# Designing a minibinder for a YCII-related protein

The target is a YCII-related domain-containing protein from Smittium culicis.

Target sequence: MENSSQSVLANDKFYHVTIKDYTDSECIDRRMKVREPHLKELNMLIEKKTIVFAGALIGKSSSSNTNIMVGSAIVVRADNEANARKILENDQFAKNDVWDMSTFEISEIKPVLN

Starting binder sequence: SLEESDDEIRKQIADFYYKAMNEFEEDASEDEFYQFHMDMSDARIAMRKAGASEEEILAEIDKKRDAFVEEMEARKRAREARN

Folding the sequences together gives this model.
């Protein structure tokens, strides 16, 4: 008899990560060039429940007062910070200089609603 | 220079993309905004390879922006009529 639900993954933690994009004028073109493999790999990790949430960080263009993409926010399920970092270091955006990995910030979080 | 001119066209494409996303966030998917950017970027690349002038490329980019915005405005009117 199979059990359909468990809350026994006590070792898994949730990490909120932010990473800024590079700010050079060519970054958006690099981002668009790798968007499809990035999203494909991201969706695979979401299906595996390794990634819980991913979204673009929004900032303001200094020249046009327009909202622009300036980075990413990601919630990763992992044993520890080192494993969470390693997962994101393998992302297409990290490999193709979309993400400035020197801006990587990570915090453990616990869900409090739903 | 040609690189400086090409750089300005790239920035114009990004500007159109972001302005469309900002104004029509509720009217199109992120994938549709991505495709809008790629339509403009691909046209720039193809036209430069074919020897088109900067003026010709900008006119084509403007045409693509106008067509996309017209479609988005139609969707926005439809959404607002439902509310």
């Amino acid at each position: 008899m199979e059990n359909s639900s468990q809350s026994v993954l006590a070792n898994d933690k949730f990490y909120h990560v932010t990473i800024k994009d590079y700010t050079d004028s060519e970054c958006i073109d690099r981002r668009m060039k790798v968007r499809e493999p990035h999203l494909k790999e991201l969706n695979m990790l979401i299906e595996k429940k390794t990634i819980v949430f991913a979204g673009a960080l929004i900032g303001k263009s200094s020249s046009s007062n327009t909202n622009i993409m300036v980075g990413s926010a990601i919630v990763v399920r992992a044993d520890n910070e080192a494993n969470a970092r390693k997962i994101l270091e393998n992302d297409q955006f990290a490999k193709n200089d979309v993400w400035d990995m020197s801006t990587f910030e990570i915090s453990e979080i616990k869900p409090v609603l739903n | 220079s040609l690189e400086e001119s090409d750089d300005e066209i790239r920035k114009q494409i990004a500007d159109f993309y972001y302005k469309a996303m900002n104004e029509f966030e509720e009217d199109a998917s992120e994938d549709e905004f991505y495709q809008f950017h790629m339509d403009m970027s691909d046209a720039r690349i193809a036209m430069r390879k074919a020897g088109a002038s900067e003026e010709e490329i900008l006119a084509e980019i403007d045409k693509k922006r106008d067509a996309f915005v017209e479609e988005m405005e139609a969707r926005k009117r439809a959404r607002e009529a439902r509310n």

Every structure and outcome here comes from computation rather than measurement.

## Helix 1 and its target partners

Round 1. The binder's K11 grazes target S25, while its Y18 rests against target I28, I68 and M69. What happens with K11Q and Y18I together?

Prediction: The pair is expected to hurt badly, and no reliable binding pose emerges. Isoleucine may be too short to span three hydrophobic partners as the ring does, though K11Q could share the blame. The starting design stays.

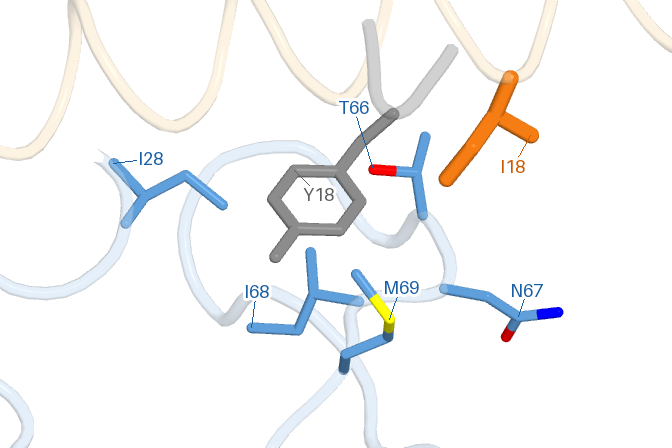
Binder Y18I near target I28 and T66 to M69, with the old side chain gray, the new one orange and target residues blue. These views use one predicted model apiece and draw its polar contacts as dashes; a bond that most other predictions lack is treated as absent in the text.

Round 2. Binder D7 only brushes target S25, and I61, in helix 3, makes no lasting target contact. How do D7E and I61V fare?

Prediction: They are expected to help, and both are carried forward. The longer E7 packs against S25, while V61 still has no steady partner. Extra reach may explain the gain, but neither replacement is tested alone. Elsewhere, binder R10 stops packing on target D29, binder N22 loses one hydrogen bond to target N67, and binder E30 loses its salt bridge to target R35.

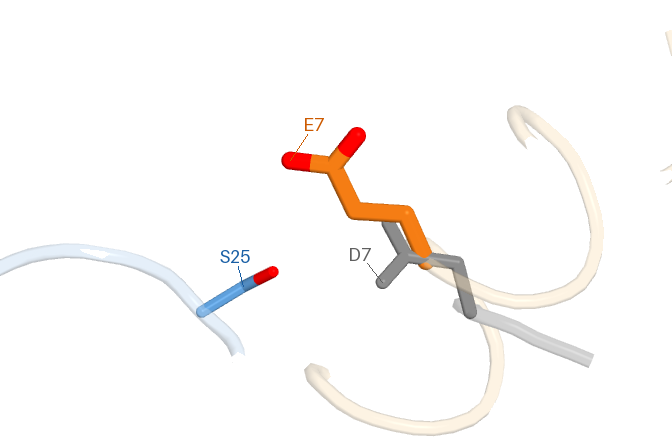
Binder D7E beside target S25.

## Around the target's D29 and M32

Round 3. In helix 2, binder H37 lies against target I28 and M32. What does H37Y do?

Prediction: This replacement is expected to help, and it joins the best design so far. Y37 keeps both contacts and adds a hydrogen bond to target D29. Its larger ring probably covers the hydrophobic pair while bringing a hydroxyl within reach of the acid.

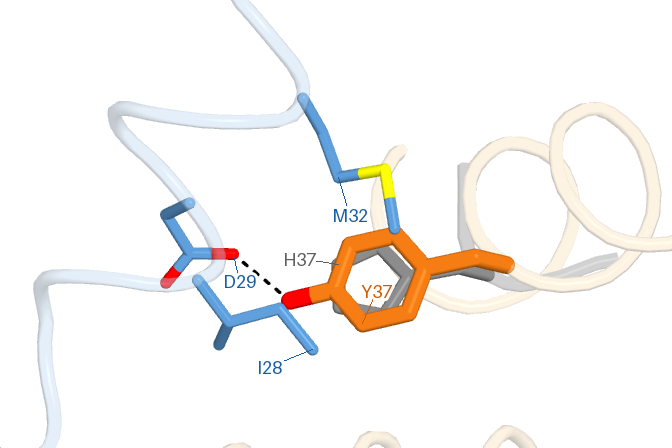
Binder H37Y with target I28, D29 and M32.

Round 4. Binder R10 hydrogen-bonds to target S25 and forms salt bridges with target E26 and D29, while binder R44 skims D29. What follows from R10K plus R44N?

Prediction: Expect them to hurt. K10 keeps both salt bridges and packs on E26 but loses the bond to S25, and N44 has no steady contact. Arginine's branched tip may serve more partners than lysine's amine, although R44N also removes a positive charge near D29.

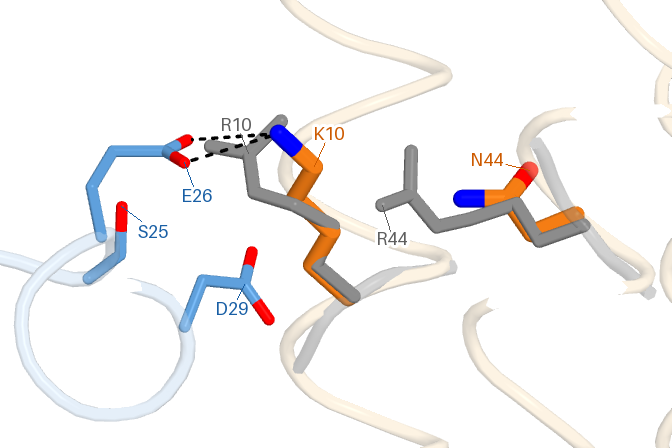
Binder R10K and R44N with target S25, E26 and D29.

Round 5. Binder R10 engages target S25, E26 and D29, and binder Y34 packs against target M32 and R35. What about R10V with Y34K?

Prediction: These are expected to hurt severely. V10 touches only S25 and K34 only M32, though binder Y37 gains packing on D29 and binder S41 a hydrogen bond to it. Likely costs are the lost salt bridges and a positive charge placed near R35.

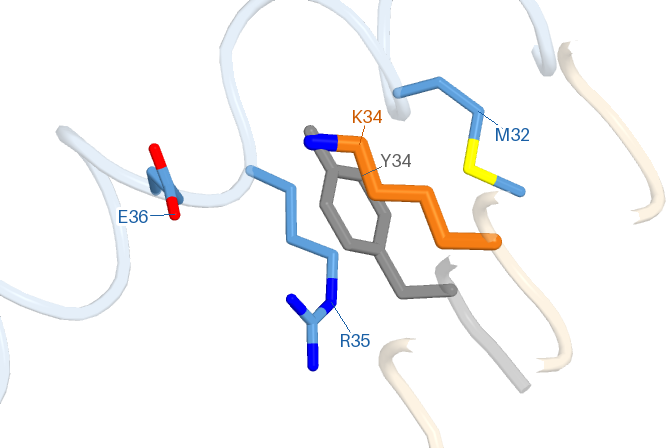
Binder Y34K with target M32, R35 and E36.

Round 6. Binder Y37 contacts target I28, D29 and M32, and binder M38 also leans on M32. How does the design respond to Y37I and M38Q?

Prediction: The pair is expected to hurt greatly, leaving no trustworthy pose. Removing a ring and making its neighbour polar probably strips hydrophobic cover from M32, but the two effects cannot be separated.

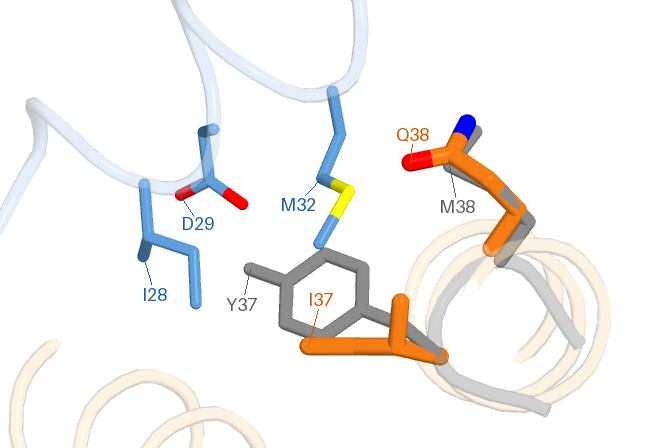
Binder Y37I and M38Q, laid onto the earlier design's pose, with target I28, D29 and M32.

## The hydrophobic patch and helix 3

Round 7. Binder Y17, in helix 1, sits against target I28 and M32. Does Y17F change anything?

Prediction: Little difference is expected, so Y17 stays. F17 holds both contacts and also reaches target M69, suggesting that the hydroxyl adds little here.

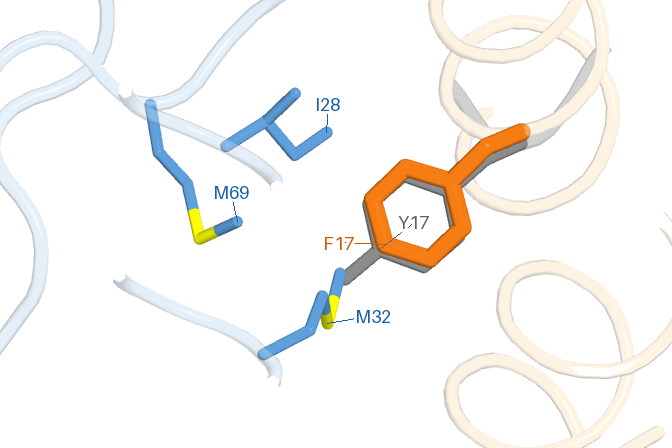
Binder Y17F with target I28, M32 and M69.

Round 8. Binder R77, in helix 3, has no persistent target contact. What is the effect of R77A?

Prediction: It is expected neither to help nor to hurt, and is not kept. A77 also lacks a partner, so the interface probably does not depend on this side chain.

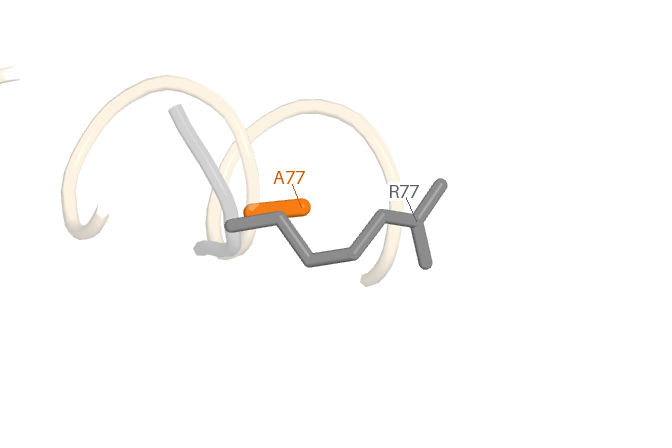
Binder R77A, with no target residue close enough to draw.

Round 9. Binder A14 packs on target I28, which binder Y37 also touches, along with target D29 and M32. What comes of A14M and Y37M?

Prediction: Together they are expected to hurt heavily, and the binder finds no convincing pose. Methionine may crowd I28 at position 14, fail to stand in for the flat ring at 37, or both.

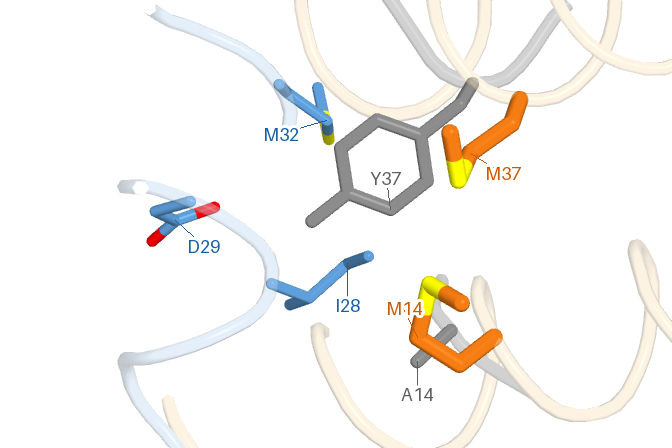
Binder A14M and Y37M with target I28, D29 and M32.

Round 10. Binder K63, in helix 3, forms no regular contact with the target. How does K63R compare?

Prediction: Essentially no change is expected, and K63 remains. Arginine preserves the charge and likewise finds no partner, which probably explains the tie.

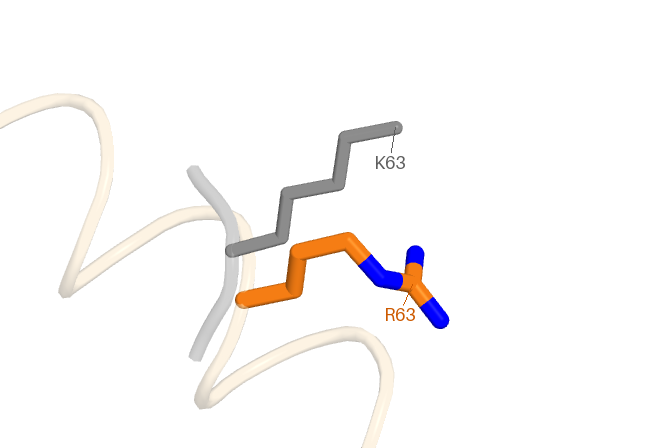
Binder K63R, with no target residue near enough to show.

## The target's strand from N67 to M69

Round 11. Binder N22, in helix 1, packs against target N67 and hydrogen-bonds to its backbone. What does N22K bring?

Prediction: The replacement is expected to hurt. K22 makes only glancing contact with N67, without a hydrogen bond. Lysine is probably too long and flexible for this close polar contact.

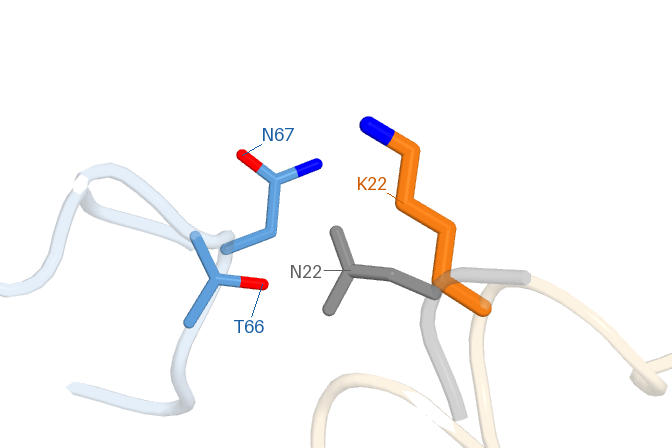
Binder N22K with target T66 and N67.

Round 12. Binder Y18 spans target I28, I68 and M69. What if it is replaced through Y18E?

Prediction: Glutamate is expected to hurt. E18 retains only I68, and further along the helix binder E7 and R10 lose their hold on target S25. A charged side chain likely suits this hydrophobic patch poorly.

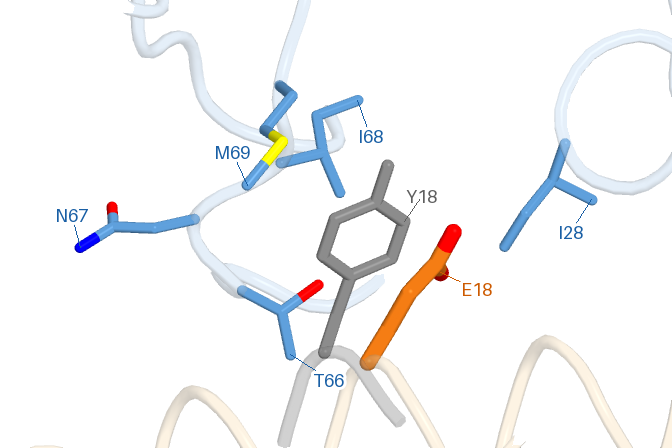
Binder Y18E with target I28 and T66 to M69.

## Facing the target's S25 to R35

Round 13. Binder Y37 covers target I28 and M32 and hydrogen-bonds to target D29. How does Y37Q perform?

Prediction: This single replacement is expected to hurt sharply, with no dependable pose. Glutamine can donate a hydrogen bond too, so the missing ring is a likely cause.

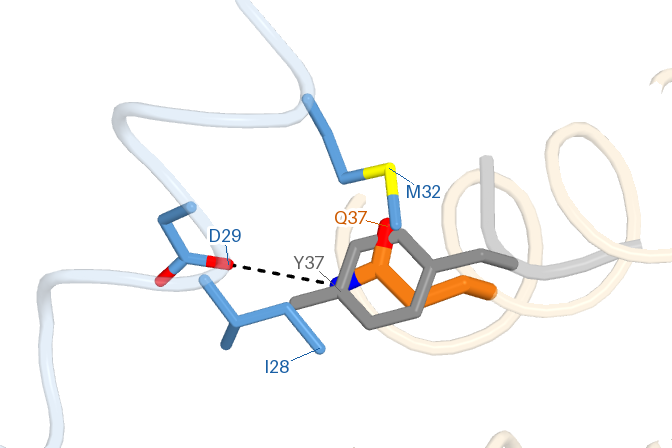
Binder Y37Q with target I28, D29 and M32.

Round 14. Binder D31 forms a salt bridge with target R35, and binder Y34 rests on R35 and target M32. What do D31Y and Y34T do?

Prediction: They are expected to hurt a great deal. Y31 hardly meets R35, and binder K11 loses its packing on target S25. Yet T34 keeps both partners and adds a hydrogen bond to R35, while binder E30 packs on R35 and forms a salt bridge with it. The contacts do not readily explain so large a drop.

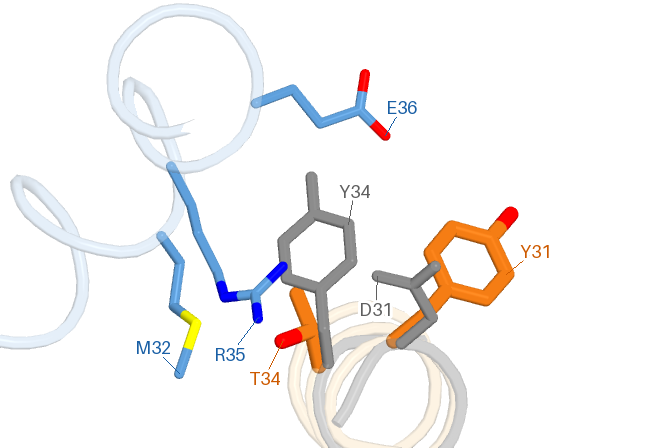
Binder D31Y and Y34T with target M32, R35 and E36.

Round 15. Binder E7 packs on and hydrogen-bonds to target S25, while binder R10 engages target S25, E26 and D29. What results from E7D with R10N?

Prediction: Shortening both is expected to hurt. D7 keeps the hydrogen bond without the packing, and N10 merely grazes S25 and E26. The lost salt bridges are a plausible cause, though reduced reach at position 7 may contribute.

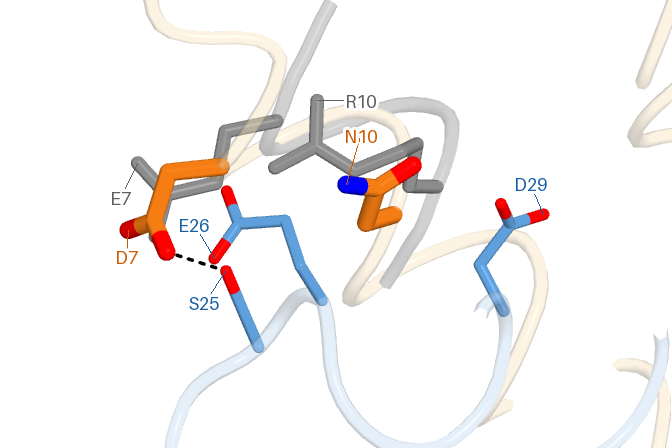
Binder E7D and R10N with target S25, E26 and D29.

## The strand and the neighbouring helix

Round 16. Binder N22 touches target N67 and bonds to its backbone. What does N22D do?

Prediction: The design is expected to fare about the same, so N22 is retained. D22 packs on N67 and swaps the backbone bond for another hydrogen bond to that residue, while binder K19 gains contact with target T66. Given the lysine result, a short polar side chain seems to matter more than the exact bond.

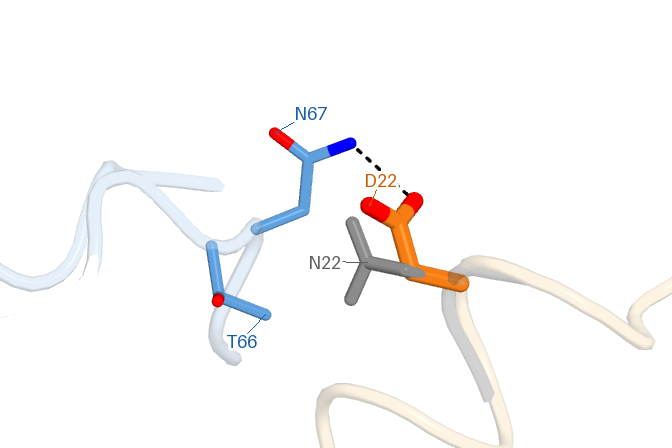
Binder N22D with target T66 and N67.

Round 17. Binder Y18 lies across target I28, I68 and M69. What is the outcome of Y18F?

Prediction: No real shift is expected, and Y18 stays. F18 preserves all three contacts. Alongside the isoleucine and glutamate variants, this suggests that the ring does the work.

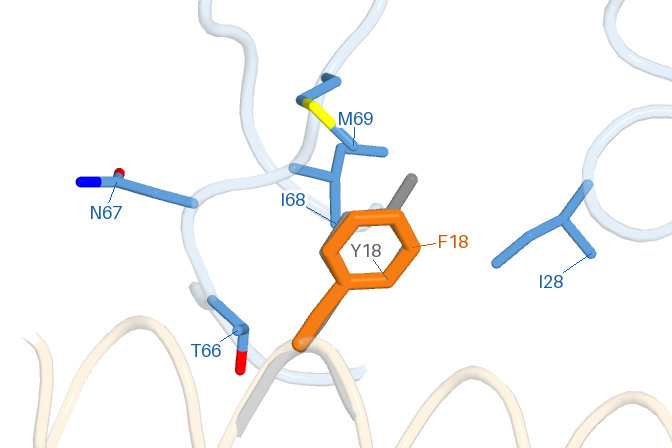
Binder Y18F with target I28 and T66 to M69.

Round 18. Binder Y37 meets target I28, D29 and M32. What happens with Y37A?

Prediction: Alanine is expected to hurt badly, and no credible pose appears. A methyl group probably can neither cover the hydrophobic pair nor reach D29.

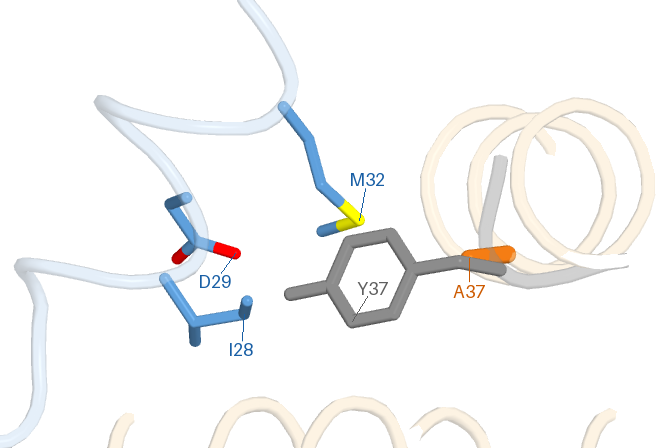
Binder Y37A with target I28, D29 and M32.

## What this target wants

The best design overall comes from round 3 and carries D7E, H37Y and I61V. It is predicted to be far better than the start, with a confidently modelled interface.

Final binder sequence: SLEESDEEIRKQIADFYYKAMNEFEEDASEDEFYQFYMDMSDARIAMRKAGASEEEILAEVDKKRDAFVEEMEARKRAREARN

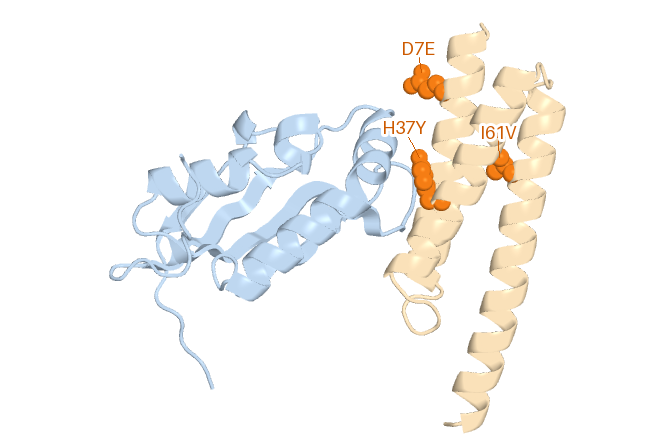
The final complex, with the target pale blue, the binder pale orange and side chains that differ from the start as orange spheres.

The predictions favor aromatic rings over the target's hydrophobic I28, M32, I68 and M69. Tyrosine does best at binder position 37, where it also bonds to target D29, and either tyrosine or phenylalanine serves at 17 and 18. Binder A14, Y34 and M38 complete this surface and are best left in place, though each was changed only in a pair.

Around that patch, the predictions favor a short polar residue at binder position 22 for target N67. With evidence only from paired replacements, they also favor binder E7 for target S25, binder R10 for target S25, E26 and D29, and binder D31 for target R35.

Avoid losing the ring at binder position 37, or placing glutamate at 18 or lysine at 22. The replacements at 63 and 77 in helix 3 offer no predicted gain.